Mutating a minibinder against a metallo-beta-lactamase-like C-terminal domain protein

The target was a bacterial metallo-beta-lactamase-like C-terminal domain-containing protein, possibly represented here by just one domain. Its site was mostly helical, with strands along one side.

Target sequence: MLPSHGLPFMGLHTRIDDLKAHHAERLDKTLQACAQPATAVQVLKVLFTRPLDAHQLGFATGETLAHLHHLMKLGRVVRTLEEDGVWRYRRA

Starting binder, 65 residues: MTRDQIYARSSTLQDNLISEYDDDGPDSDNPDELPDTPKNREFARRFRALFADMIAMVLEVRRNQ

Backbone model:
């Protein structure tokens, strides 16, 4: 999902480097962020440690969701909808 | 509602939308762009609308504080 297809999409990669060379490292960081149930924002903050403006945050959210979906398709992450109406993601 | 709570709720809506469209379909060969199809145009429109709604909510919280 991450660099393989255009879900994060339409210009996102111009701000966040093409991460093919970083794919394994970012996958590890995503899994580490999910060691305890985490919202997508919490995972995003692990993946993106520098300050982001609102426009960059939108793109970073897309990137974060792409990583989470990739891991869910592999069976490495599961999500649960908690009582506050927010998905949490946790290692399987 | 805090900024992080708004983002968490928005990302949940965005994730639900992603799950609805299964964007790994056979027409997604370009990692930087979705193919220009009616289905993908609608997805992009809805995704951008969810993002715009998130920004509007963040701005409203600031105005009320």
């Amino acid at each position: 999902m991450l660099p393989s297809h255009g879900l994060p999409f339409m210009g996102l990669h111009t701000r966040i480097d093409d991460l093919k060379a970083h794919h394994a490292e970012r996958l590890d960081k995503t899994l580490q962020a999910c060691a305890q149930p985490a919202t997508a924002v919490q995972v995003l903050k692990v993946l993106f440690t520098r300050p982001l403006d609102a426009h960059q945050l939108g793109f970073a959210t897309g990137e974060t969701l792409a990583h989470l979906h990739h891991l869910m398709k592999l069976g490495r992450v599961v999500r649960t909808l908690e009582e506050d109406g927010v998905w949490r993601y946790r290692r399987a | 509602m805090t900024r992080d709570q708004i983002y968490a709720r928005s990302s949940t809506l965005q994730d639900n939308l992603i799950s609805e469209y299964d964007d790994d379909g056979p027409d997604s060969d370009n990692p930087d762009e979705l193919p220009d199809t009616p289905k993908n145009r609608e997805f992009a429109r809805r995704f951008r609308a969810l993002f715009a709604d998130m920004i509007a909510m963040v701005l409203e919280v600031r105005r009320n504080q």

In the starting model, the binder's first helix ran from target V41 and L57 to a more polar patch around H69, R79, W87 and Y89. The following loop reached target K73, and the second helix rested on target F9, A54 and G58. All structures and binding effects reported here were computed, and none were measured.

1. Against the starting design, the D29G variant won on predicted affinity. The loop aspartate had made no stable contact, whereas the glycine grazed target G62 and A66, and the binder shifted on the site. Removing a negative charge near target E63, or letting the loop bend more freely, may have allowed a better fit. D29G was carried forward.

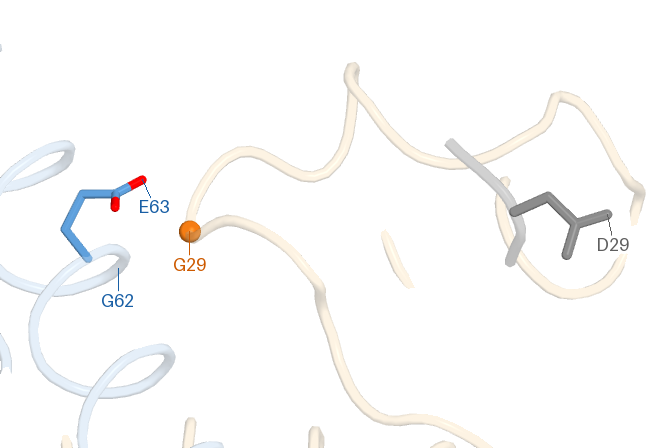
D29G near target G62 and E63, with the old binder overlaid on the new pose, the old residue in gray, the new one in orange and target residues in blue. In every panel, a dashed line is a polar contact in that particular model; the text counts only contacts that most of the models share.

2. Our model suggested that Y7S severely hindered recognition of the target. The tyrosine, in the first helix, had packed against target V41 and L57, and with serine the binder could not be placed reliably. A small polar side chain probably left this hydrophobic patch uncovered. Y7 was retained.

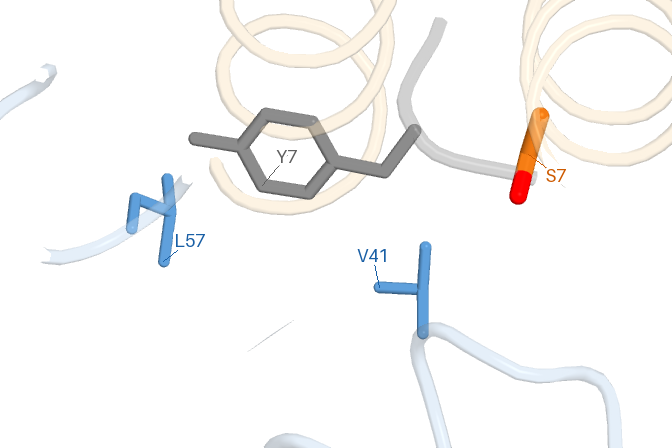
Y7S beside target V41 and L57.

3. Our calculations indicated that N16K strongly disfavored complex formation. The asparagine, in the first helix, had hydrogen-bonded to target W87, and the variant had no convincing bound arrangement. Lysine is longer, cannot accept a hydrogen bond through its charged side chain, and may have been repelled by target R79 in the same patch. The mutation was dropped.

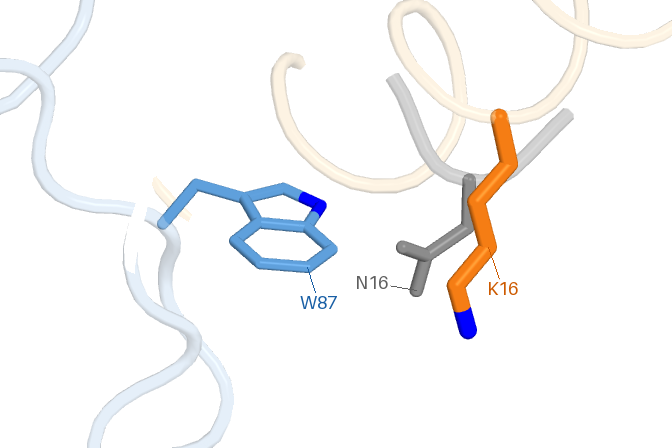
N16K beside target W87.

4. Variant A8V+I18V+M54G was logged with far looser predicted binding than the best design so far. In the first helix, A8 had contacted target T39 and V86, and I18 target L65 and H69, while M54 in the second helix had met target L57. No dependable complex emerged. Lost hydrophobic bulk and less stable helices were both plausible causes, but no mutation could be singled out. None was kept.

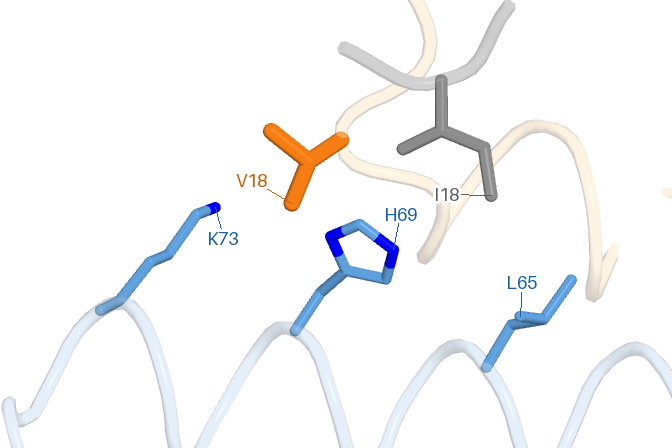
I18V with target L65, H69 and K73.

5. When introduced into this binder, S19D impaired modelled binding. A hydrogen bond from this first-helix serine to target R79 became a salt bridge. However, the binder moved, separating its Y7 from target V41 and its M54 from target L57. The new charge pair apparently did not repay the lost packing, and S19 stayed.

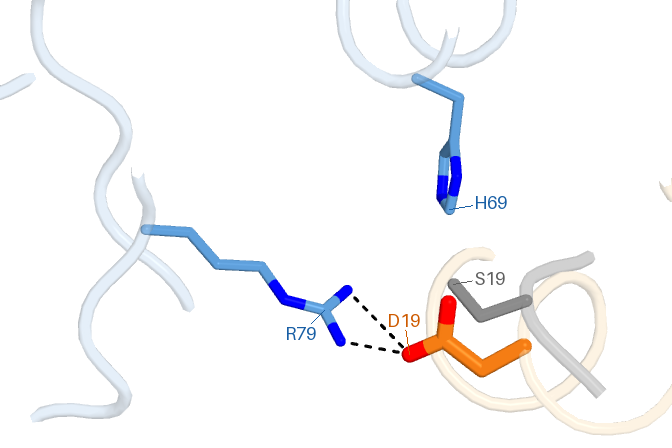
S19D near target H69 and R79, with the old binder overlaid on the new pose.

6. Y7L appeared inconsequential for predicted binding. Leucine still met target L57 but no longer V41, and binder M54 lost its contact with L57. Taken with round 2, this suggested that position 7 needed hydrophobic bulk but not necessarily an aromatic ring. The best design so far was unchanged.

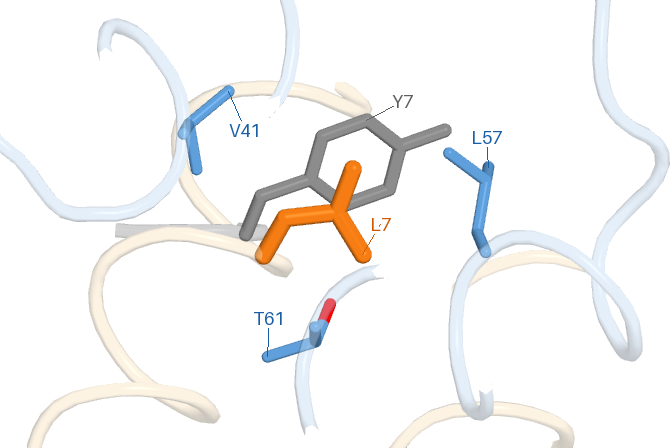
Y7L with target V41, L57 and T61.

7. Against the best design so far, the A8Y variant lost heavily on predicted affinity. Alanine had fitted against target T39 and V86, and tyrosine left the binder without a credible placement. The large, rigid ring probably had no room where the first helix approached the target so closely. A8 was retained.

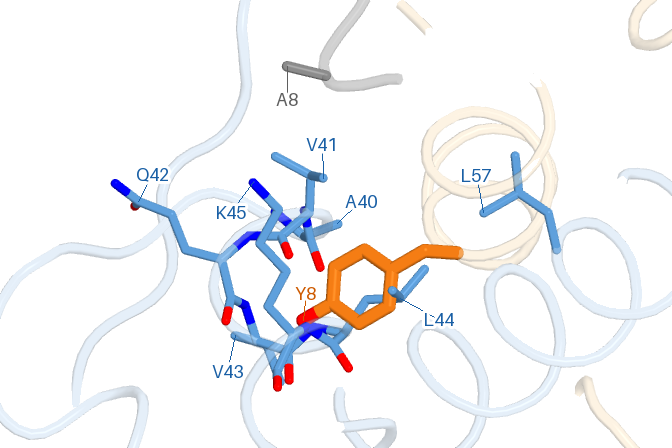
A8Y overlaid on the earlier design's pose, near target A40 through K45 and L57.

8. Our model suggested that D15Y greatly hindered recognition of the target. From the first helix, D15 had formed a salt bridge with target R79, hydrogen-bonded to H69 and Y89, and lain against L65, H69 and W87. The variant gave no reliable complex, presumably because tyrosine both removed the charge and crowded this polar network. It was discarded.

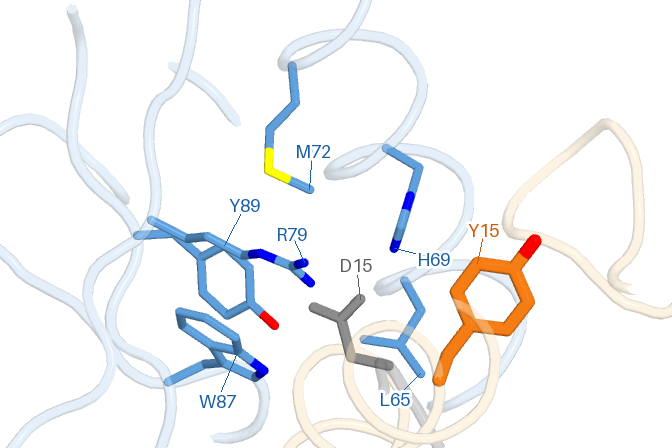
D15Y overlaid on the earlier design's pose, among target L65, H69, M72, R79, W87 and Y89.

9. Our calculations indicated that D22A was about neutral toward complex formation. The loop aspartate's salt bridge to target K73 disappeared, and alanine made no lasting contact in its place. That bridge seemed to contribute little, as is common for charge pairs exposed to water. D22 stayed.

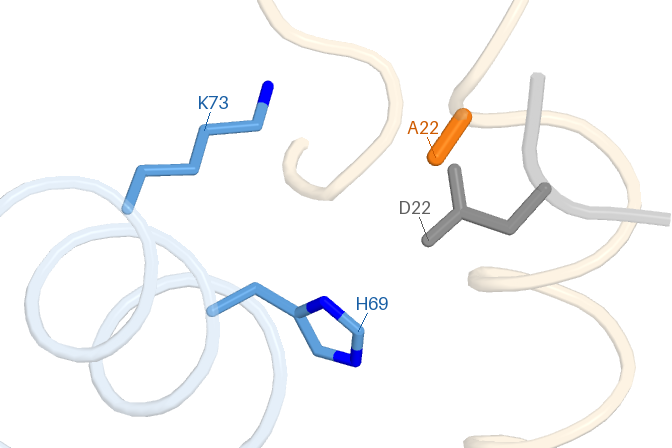
D22A near target H69 and K73.

10. Variant Y7M was logged as likely on par with the best design so far in computed binding. Like tyrosine, the flexible, nonpolar methionine covered target V41 and L57. Binder R3 gained packing with target L57, and binder D4 with target V41, while binder M54 lost L57. The patch again seemed to accept different hydrophobic shapes, but Y7M was not adopted.

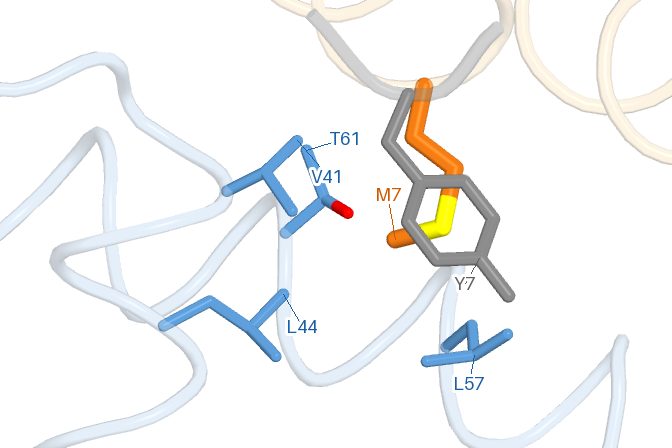
Y7M with target V41, L44, L57 and T61.

11. Once introduced, D15E impaired predicted binding. Glutamate kept the salt bridge to target R79 and the hydrogen bond to H69, but lost the bond to Y89 and the packing against L65 and H69. Binder M54 also came away from target L57. Charge alone seemed insufficient here, with the shorter aspartate better matching the geometry, and D15 was retained.

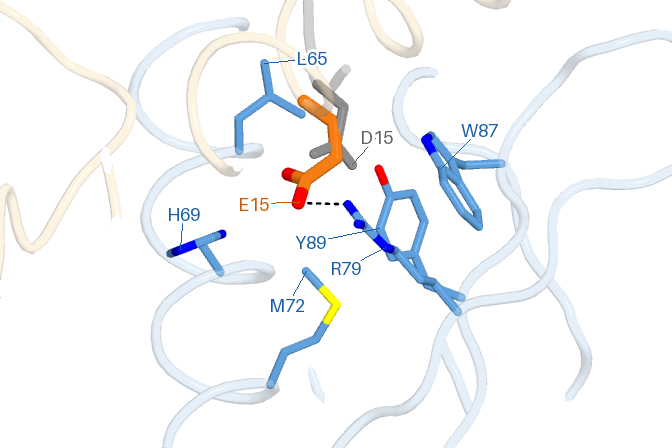
D15E among target L65, H69, M72, R79, W87 and Y89.

12. D23I appeared beneficial to modelled binding. The loop aspartate had no persistent partner, and isoleucine only brushed target K73, so the contacts did not readily explain the gain. Less charge repulsion within the acidic loop was one possibility. D23I was carried forward.

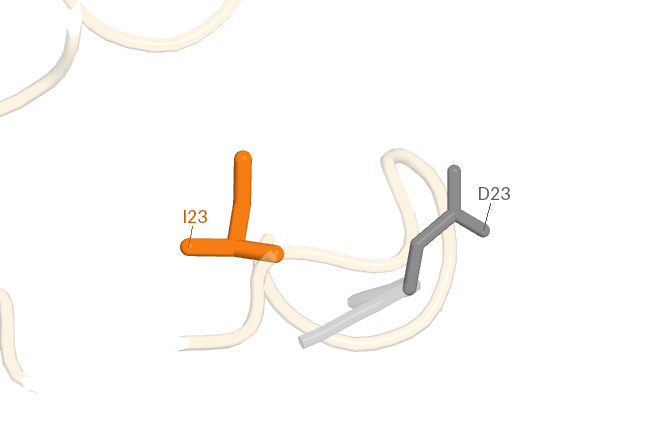
D23I, with the old binder overlaid on the new pose and no target residue near enough to draw.

13. Against the best design so far, S11P+I18T+D27E lost by a wide margin on predicted affinity. Binder S11 had lightly touched target A40, T61 and L65, binder I18 had packed against target L65 and H69, and loop residue D27 had grazed target A66. The variant could not be positioned with confidence. Proline may have disrupted the first helix, and threonine may have weakened its packing, but the effects were inseparable. All three were dropped.

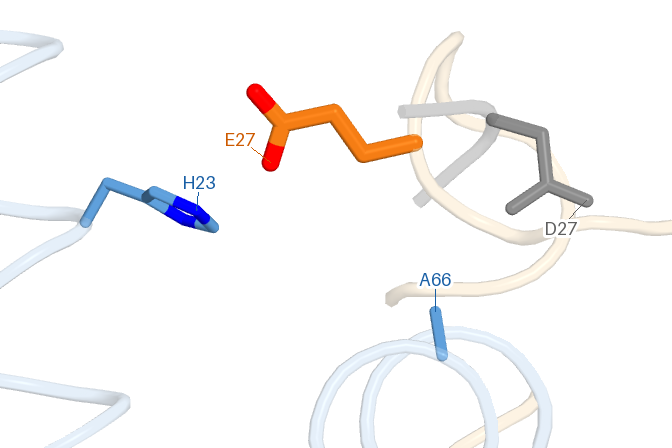
D27E overlaid on the earlier design's pose, near target H23 and A66.

14. Our model suggested that F51T had little effect on recognition of the target. Threonine rested on target G58 as phenylalanine had, and binder I55, also in the second helix, gained contact with target H55. The ring therefore seemed dispensable, though the best design so far stayed as it was.

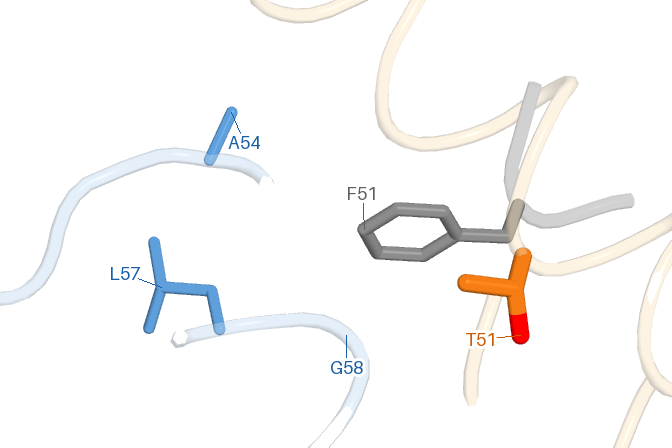
F51T with target A54, L57 and G58.

15. Our calculations indicated that D27L strongly favored complex formation. Where aspartate had only skimmed target A66, leucine nestled against the target's H23, L27, H67 and H70, and its backbone hydrogen-bonded to H67. Binder F47 also gained packing with target G62 and L65. Burying a nonpolar side chain among these histidine rings and the target's leucine probably anchored the loop. D27L was carried forward.

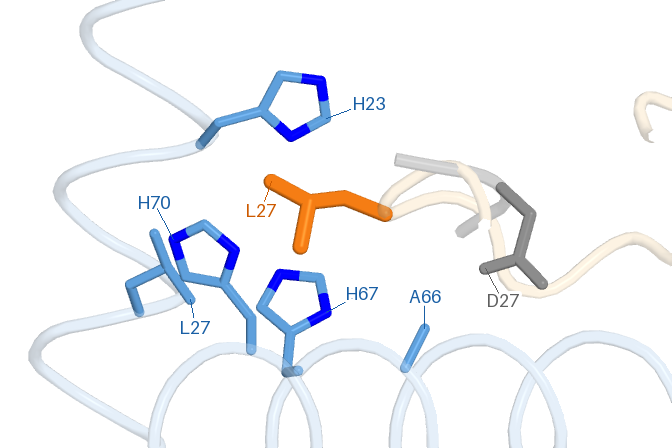
D27L among target H23, L27, A66, H67 and H70, with the old binder overlaid on the new pose.

16. Variant Y7L+G25L+F51T was logged with tighter predicted binding than the best design so far. Binder L7 kept the contacts with target V41 and L57, while binder T51 kept target G58 but gave up L57. In the loop, L25 reached target A66, where glycine had made no stable contact. Binder D4 and S11 gained packing with target V41 and L65 respectively, although binder R3 approached the similarly charged target K45. Binder D15 lost target L65, and the backbones of binder L27 and S28 lost their hydrogen bonds to target H67 and E63. Y7L and F51T had been neutral in earlier designs, which was compatible with a benefit from the new loop packing, but G25L was never tested alone. All three were carried forward together.

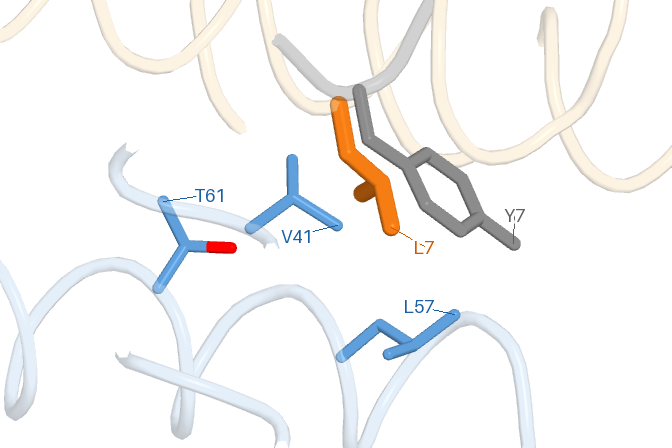
Y7L, as part of Y7L+G25L+F51T, with target V41, L57 and T61.

17. When introduced into this binder, A8L had no clear effect on predicted binding. Leucine added target T39 and V41 to alanine's contact with V86, and binder R3 left target K45 for L57. Meanwhile, binder D4 and T12 lost packing with target V41 and V86 respectively. Leucine could apparently fit where tyrosine could not, but its gains seemed to be offset. A8 stayed.

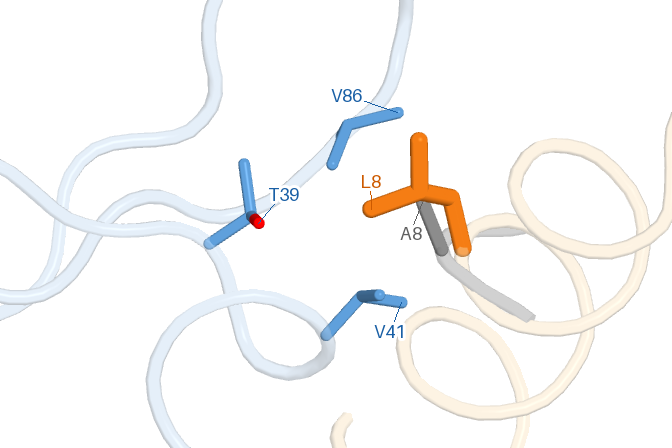
A8L with target T39, V41 and V86.

18. L25F appeared to make little difference to computed binding. Either side chain lay against target A66, while binder Q14 lost contact with target L65, and binder F47 with target G62. The larger ring seemed to offer this surface nothing beyond what leucine supplied, and L25 was kept.

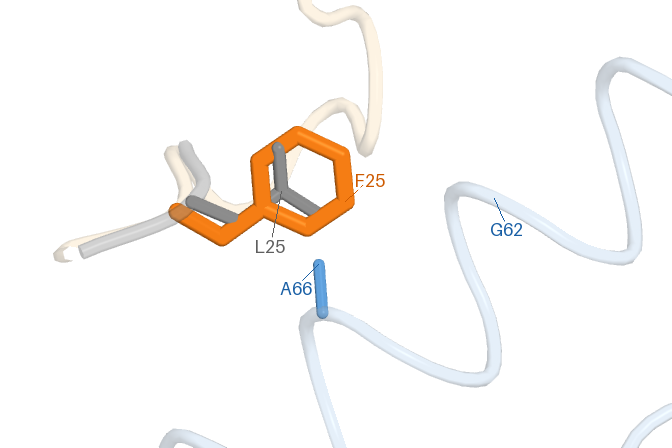
L25F beside target G62 and A66.

19. Against the best design so far, the I18M variant roughly tied on predicted affinity. Methionine preserved the packing with target L65 and H69, although binder D15 no longer packed against target Y89. A nonpolar side chain of similar size apparently sufficed, and I18 was retained.

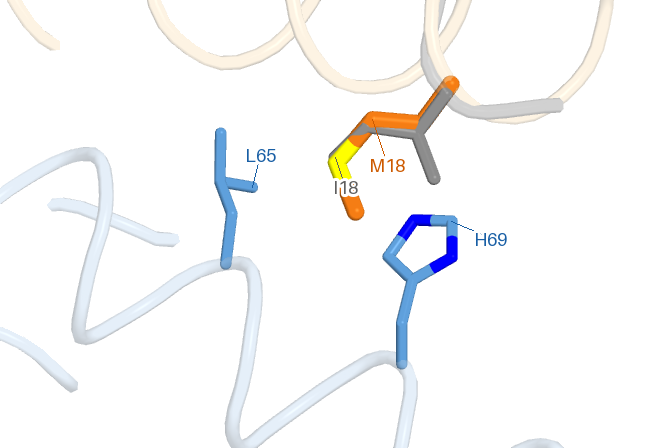
I18M beside target L65 and H69.

The best design overall came from round 16. It carried Y7L+D23I+G25L+D27L+D29G+F51T, had a confidently modelled interface, and was predicted to bind far better than the starting design.

Final sequence: MTRDQILARSSTLQDNLISEYDIDLPLSGNPDELPDTPKNREFARRFRALTADMIAMVLEVRRNQ

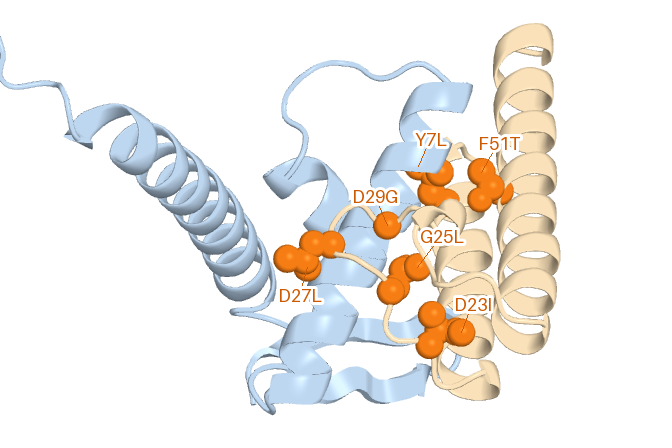
The whole final complex, with the target in pale blue, the binder in pale orange and side chains that differ from the start as orange spheres.

For this target, the predictions favored a first helix with a precise polar center: D15 facing target H69, R79 and Y89, N16 bonded to target W87, and S19 to target R79. Around it, they favored a sizeable hydrophobic residue at binder position 7 (tyrosine, leucine or methionine) over target V41 and L57, alanine or leucine at 8, and isoleucine or methionine at 18. In the second helix, position 51 accepted either phenylalanine or threonine.

They also favored a less acidic, more hydrophobic binder loop, above all leucine at 27 against target H23, L27, H67 and H70, along with isoleucine at 23 and glycine at 29. Leucine and phenylalanine served about equally at 25. The predictions argued against serine at 7, tyrosine at 8, and disturbing the polar center, whether with tyrosine at 15, lysine at 16, aspartate at 19 or even the charge-preserving glutamate at 15.